# Edits to a nanobody directed at a YmaF family protein

The nanobody covers a patch of β-strands and adjoining loops on a YmaF family protein from Eubacteriales, where aliphatic side chains lie among lysines and aspartates. All structures and binding outcomes described here are computed from models of the complex, and none has been measured.

Target sequence: MNEDIKKPCHPKQHVHEVTGSVKIAGCCEYAHNHRFATVSSEAIPCDGTHVHEVKFQTDSCNGHTHEFCGTSSPAIDVGCGKHVHLIKGCTSMDAGHKHDFIVATLIENPVCD

Starting binder sequence: QVQLQESGGGSVQPGGSLTLSCAASGYISRNTIFGWFRQAPGKENEGVAAISVRTGSTTYADSVKGRFTISRDNAKDTVYLRMNSLKPEDTAIYYCASVDLNYEYGDAAAYWGQGTQVTVSS

Residues are numbered sequentially along each chain, without an antibody numbering scheme. At the start, the binder's CDR2 lies along target A75 to V78, its CDR3 reaches target K23, V78, L86 and I102, and its framework residues F37 and W112 meet target K88 and I102.

## L101→I

Binder L101, in CDR3, rests against target V78. Predicted affinity diminishes with this edit versus the starting design. The isoleucine contacts target A104 instead, and the backbone hydrogen bond from binder A110 to target K23 is lost, suggesting that branching nearer the backbone shifts the loop.

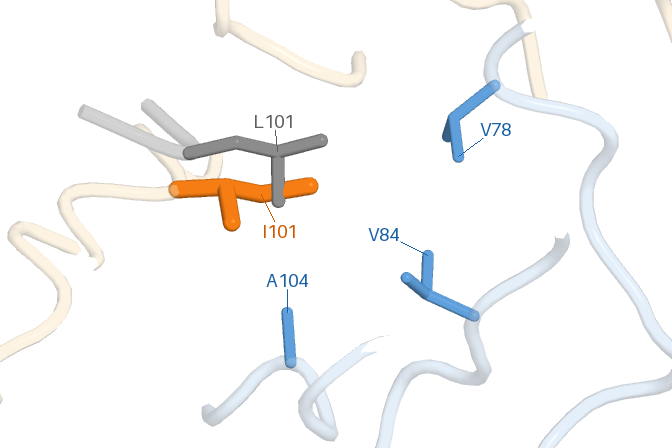
L101→I beside target V78, V84 and A104, with the old side chain gray, the new one orange and target residues blue. In every panel, a dashed line is a polar contact in that particular model; only those that persist from model to model count as bonds in the text.

## T59→R

Binder T59, in CDR2, hydrogen-bonds to the backbone of target A75 and lies against target A75 and I76. If it becomes arginine, the starting design is expected to remain by far the better binder. The mutant cannot be placed reliably on the target, perhaps because a long, charged side chain does not fit so near the target backbone.

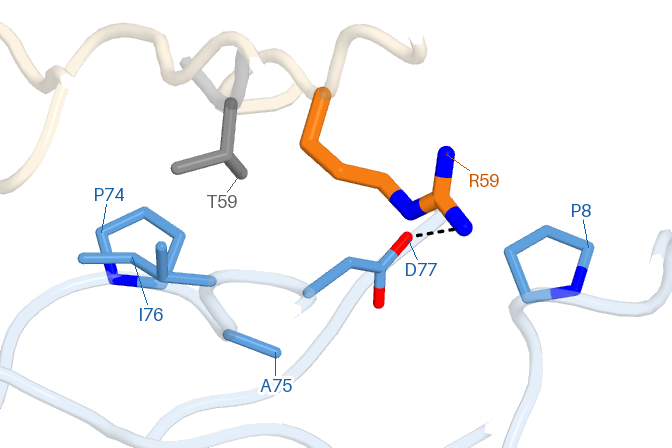
T59→R with target P74, A75, I76 and D77.

## T59→H

Histidine replaces the same threonine beside target A75 and I76. Carrying this edit, the binder is predicted to be greatly impaired relative to the starting design. Its position on the target is uncertain. The ring may be too bulky to reproduce the threonine's close hydrogen bond.

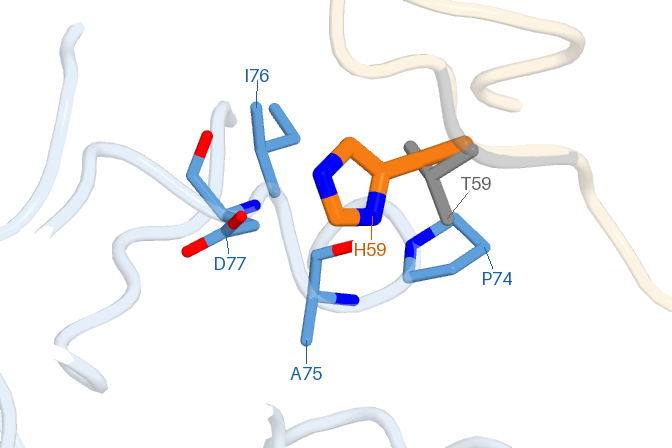
T59→H overlaid on the earlier design's pose, with target P74 to D77.

## D107→W

Binder D107, in CDR3, lies against target K23 and forms a salt bridge with it. Modelled affinity falls far below that of the starting design. No dependable binding geometry emerges. Tryptophan cannot pair with the lysine's charge as a carboxylate does, and its bulk may add to the cost.

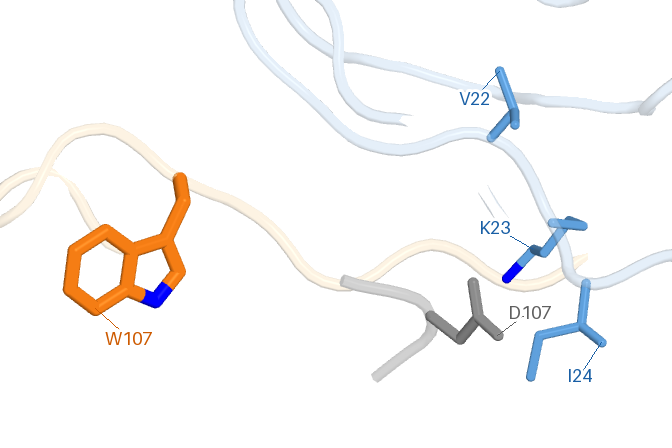
D107→W overlaid on the earlier design's pose, with target V22, K23 and I24.

## T55→Y

Binder T55, in CDR2, only grazes target D77, V78 and G79. With tyrosine here, the starting design is predicted to be outperformed, and the edit is carried forward. Y55 settles against target V78 and G79, while binder S57 gains a hydrogen bond to the backbone of target D77. Glycine leaves the target backbone exposed, and a broad ring probably covers this spot better than threonine can.

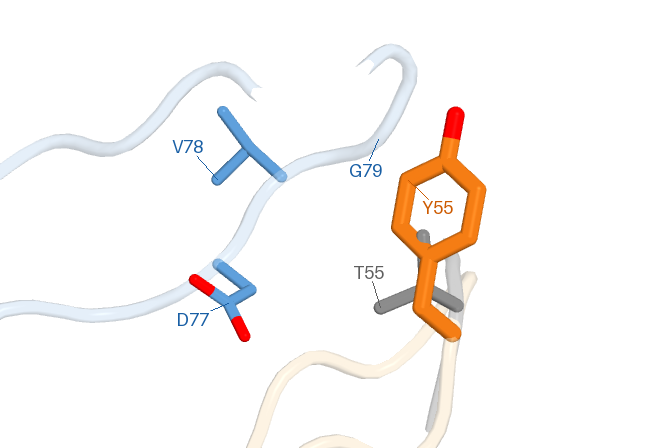
T55→Y with target D77, V78 and G79.

## T59→K

In the design bearing Y55, binder T59 touches target P74 and A75 and hydrogen-bonds to the latter's backbone. Carrying lysine, the binder is severely impaired in predicted binding relative to the best design so far. The modelled complex is unreliable. As with arginine, length and positive charge seem ill suited to this close approach.

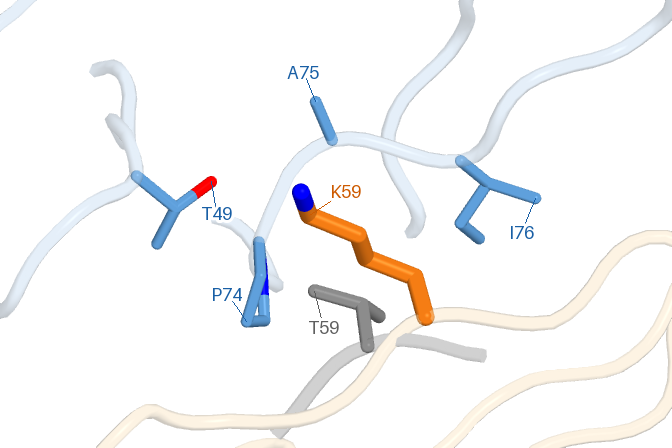
T59→K with target T49, P74, A75 and I76.

## S57→R

Binder S57, in CDR2, hydrogen-bonds to the backbone of target D77. Computed affinity drops versus the best design so far. The arginine contacts target D77 and forms a salt bridge with it, but the backbone bond is gone. An exposed ion pair may be worth less than the short link it displaces.

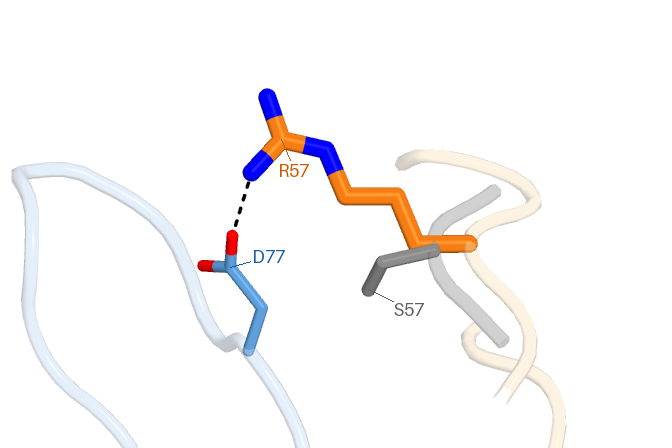
S57→R with target D77.

## I33→S + Y55→D

Binder I33, in CDR1, contacts target I76 and L86, while binder Y55 covers target V78 and G79. If both edits are made, the best design so far is expected to bind much better than the mutant. No trustworthy placement is found. Both edits put small polar groups against nonpolar surface, so either could be responsible.

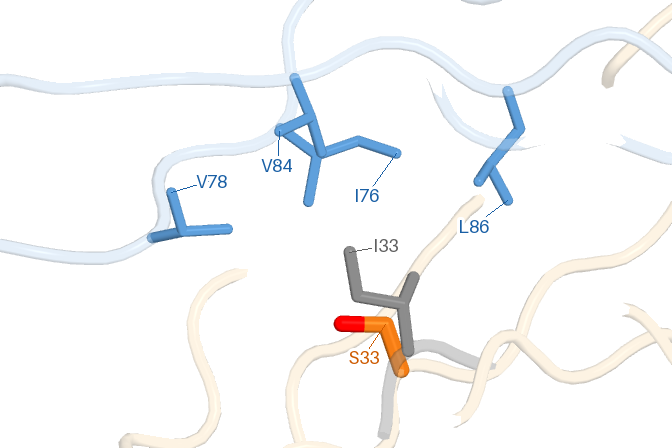
I33→S overlaid on the earlier design's pose, with target I76, V78, V84 and L86.

## S52→G + A110→Q

Binder S52, in CDR2, brushes target D77. Binder A110, in CDR3, touches target I102 and hydrogen-bonds through its backbone to target K23. With this pair, predicted binding is far weaker than in the best design so far. The mutant's contacts cannot be assigned with confidence. Glutamine may crowd target I102, or glycine may loosen CDR2, but the effects are not separated.

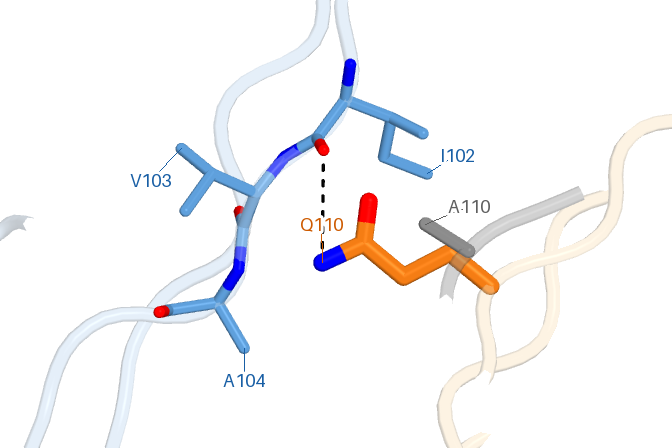
A110→Q with target I102, V103 and A104.

## Y55→E

Binder Y55 lies over target V78 and G79. With glutamate there, predicted affinity is diminished versus the best design so far. E55 touches the same residues and binder L101 gains contact with target V84, but binder D62 loses its hydrogen bond to the backbone of target D47. A carboxylate is probably a poor cover for a nonpolar patch next to the acidic target D77.

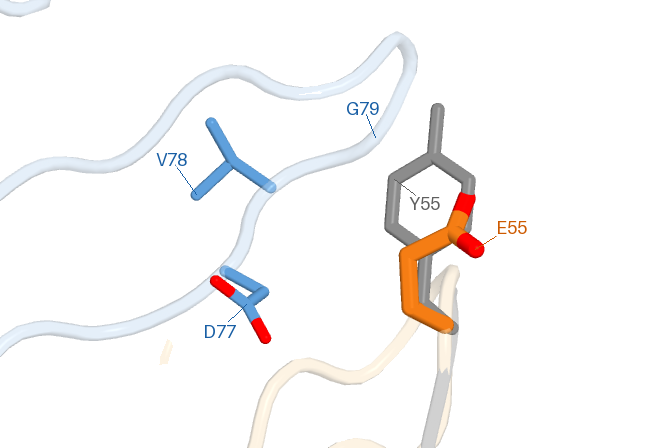
Y55→E with target D77, V78 and G79.

## L101→A

Binder L101 now makes only glancing contact with target V78, V84 and A104. If it is shortened to alanine, the best design so far is predicted to stay the better binder. A101 has no persistent contact, although binder V99 now reaches target A104. Even loose coverage by leucine appears useful on this hydrophobic surface.

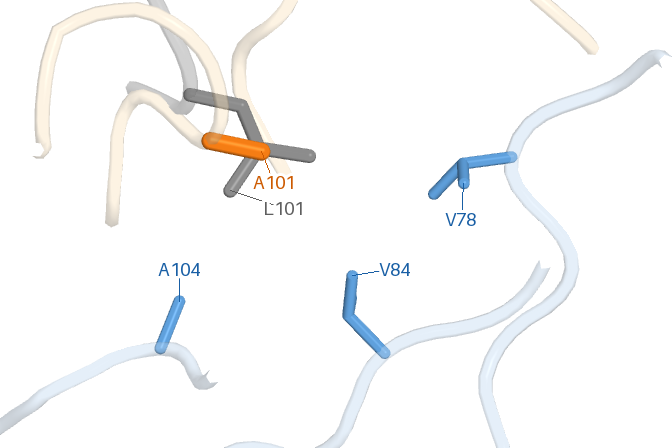
L101→A with target V78, V84 and A104.

## Y55→G + A108→G

Binder Y55 covers target V78 and G79, whereas binder A108, in CDR3, has no lasting contact. Carrying both glycines, the binder is greatly impaired in modelled binding relative to the best design so far. Neither glycine engages the target, and binder S57 loses its bond to the backbone of target D77. Removal of the ring is a plausible cause, though added CDR3 flexibility could contribute.

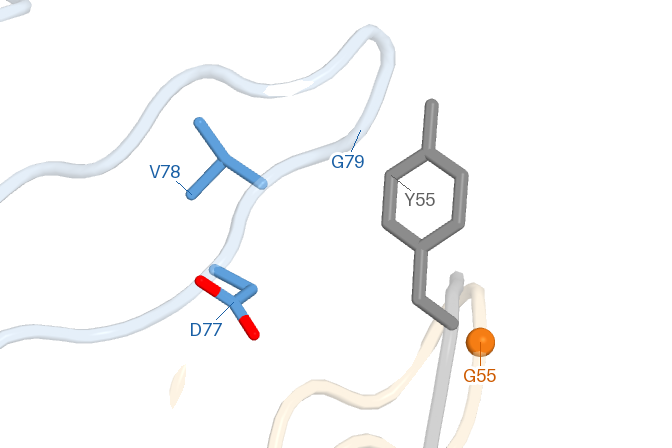
Y55→G with target D77, V78 and G79.

## T59→R in the Y55 background

Arginine again replaces binder T59, which here touches target P74 and A75 and bonds to the A75 backbone. Predicted affinity falls steeply versus the best design so far. The complex is again poorly defined, which suggests that Y55 cannot compensate for an oversized residue at this position.

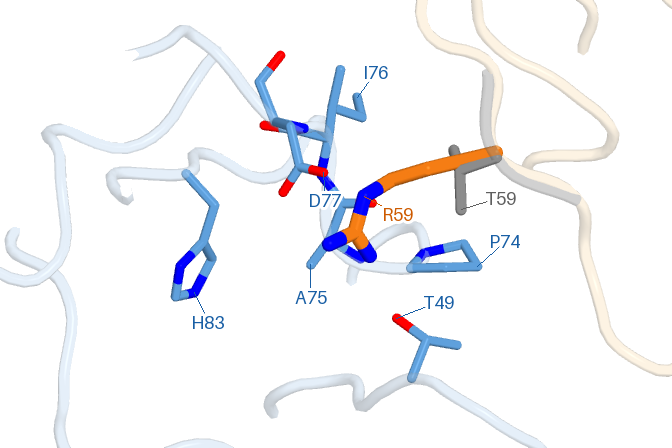
T59→R overlaid on the earlier design's pose, with target T49, P74 to D77 and H83.

## Y55→I + A108→P

Binder Y55 rests on target V78 and G79, and binder A108 has no steady partner. If these edits go ahead, the best design so far is expected to be roughly matched, so neither is kept. I55 contacts target D77, V78 and G79, while P108 remains unengaged. Binder V99 and L101 gain contact with target A104 and V84, respectively, but the hydrogen bonds from binder D62 to target D47 and binder A110 to target K23 disappear. Isoleucine may substitute adequately for tyrosine, or gains and losses may cancel.

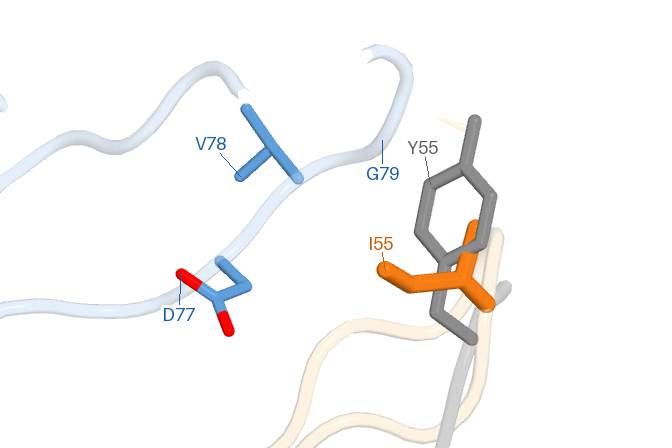
Y55→I with target D77, V78 and G79.

## A110→D

Binder A110 sits against target I102, its backbone bonded to target K23. Carrying aspartate, the binder is predicted to be far weaker than the best design so far. The model settles on no reliable arrangement. A larger, charged group is probably hard to accommodate beside the target isoleucine.

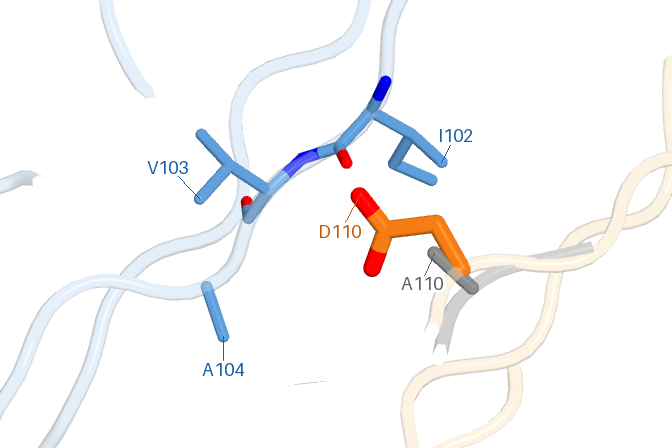
A110→D overlaid on the earlier design's pose, with target I102, V103 and A104.

## A110→G

This edit removes the methyl group with which binder A110 meets target I102. Computed affinity improves over the best design so far, and G110 is carried forward with Y55. Glycine keeps the backbone hydrogen bond to target K23 and gives up the I102 contact. The contacts alone do not explain the gain, though relief of crowding or backbone strain might.

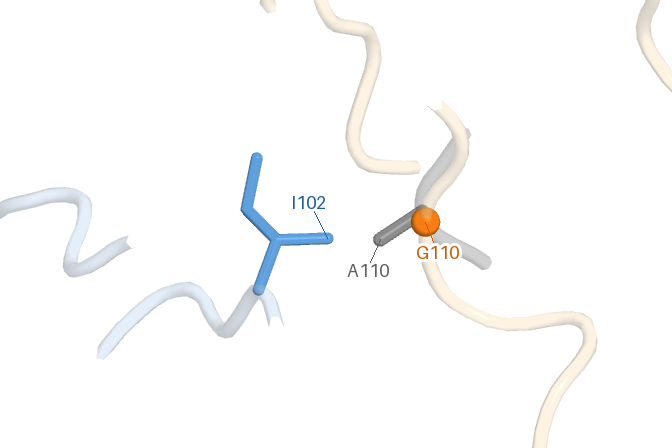
A110→G with target I102.

## E104→Y

Binder E104, in CDR3, scarcely reaches target T19. With tyrosine in its place, the best design so far is predicted to be about equalled, and the edit is not kept. Y104 lies against target T19 and L106, while binder Y105 gains a hydrogen bond to target T19 and contact with target R35. These peripheral contacts may only just repay the cost of ordering the loop.

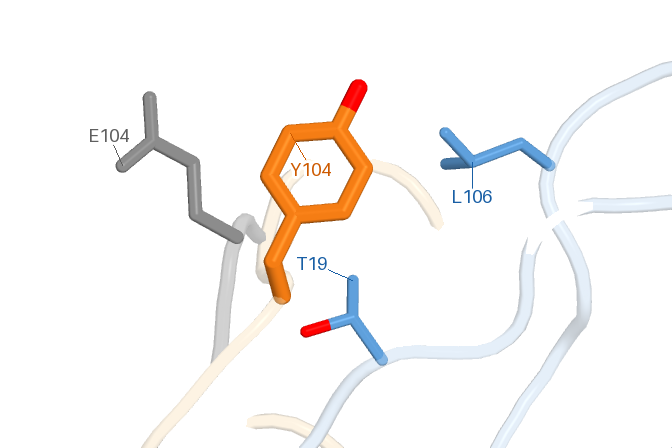
E104→Y with target T19 and L106.

## A50→F + T59→N

Binder A50, in CDR2, touches target I76. Binder T59 contacts target P74, A75 and I76 and bonds to the A75 backbone. Carrying both edits, the binder is improved in predicted binding over the best design so far, and both are kept.

F50 spreads across target S73, P74, I76 and L86. N59 stays against target A75 and I76 and hydrogen-bonds to the backbones of target A75 and D77, as well as the D77 side chain. Binder A61 gains contact with target P74. In exchange, binder I33 no longer rests on target L86, nor binder S57 on target D77, and binder D62 loses its bond to the target D47 backbone. The ring probably fills hydrophobic space while the compact, neutral amide satisfies polar groups, but neither edit is tested alone.

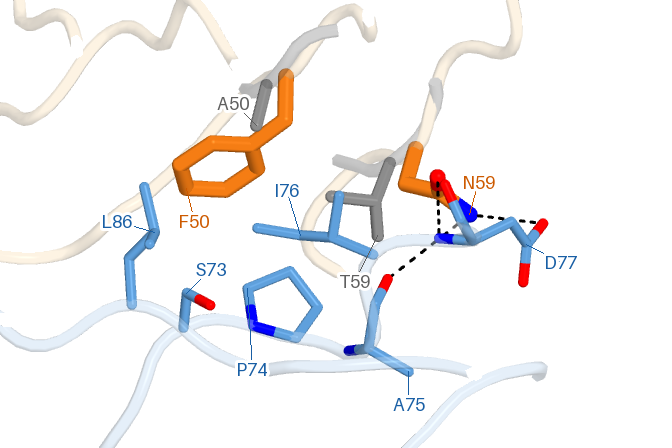
A50→F + T59→N with target S73 to D77 and L86.

## V99→R

Binder V99, in CDR3, nestles against target L86 and I102. Predicted affinity is sharply diminished versus the best design so far. The mutant has no well-defined fit to the target, probably because arginine forces bulk and charge between aliphatic side chains.

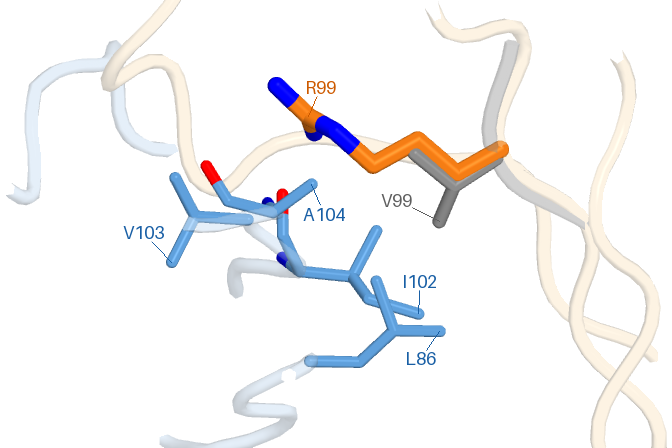
V99→R overlaid on the earlier design's pose, with target L86, I102, V103 and A104.

## The final design

The best design overall carries A50→F + T55→Y + T59→N + A110→G. It is predicted to bind far better than the start, and its interface is modelled with confidence.

Final binder sequence: QVQLQESGGGSVQPGGSLTLSCAASGYISRNTIFGWFRQAPGKENEGVAFISVRYGSTNYADSVKGRFTISRDNAKDTVYLRMNSLKPEDTAIYYCASVDLNYEYGDAAGYWGQGTQVTVSS

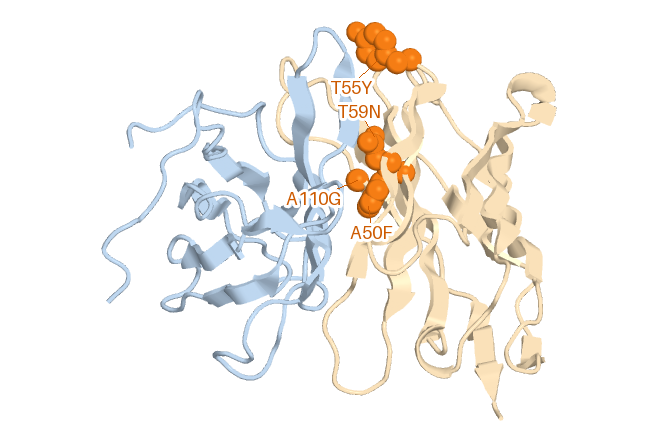
The whole final complex, with the target pale blue, the binder pale orange and side chains that differ from the start as orange spheres.

## What the target wants from a binder

The predictions favor nonpolar coverage of target I76, V78, L86 and I102, supplied by binder I33, F37, F50, Y55, V99, L101 and W112. Binder position 55 suits a sizeable uncharged side chain, and leucine fares better than isoleucine or alanine at 101. The framework contacts, including those of binder N45 and Y95 with target K88, appear in both the starting and final models but are untested by edits.

Along target A75 to D77, the predictions favor short, neutral side chains that hydrogen-bond to the backbone: serine at binder 57 and, at 59, threonine or preferably asparagine paired with F50. Near target K23, they favor keeping aspartate at binder 107 and placing glycine at 110.

The models argue against long basic residues or histidine at binder 59, arginine at 57 or 99, acidic residues at 55, tryptophan at 107 and side chains larger than alanine at 110. Extra contacts alone do not ensure better predicted binding, as the salt bridge of binder R57 and the peripheral contacts of binder Y104 show.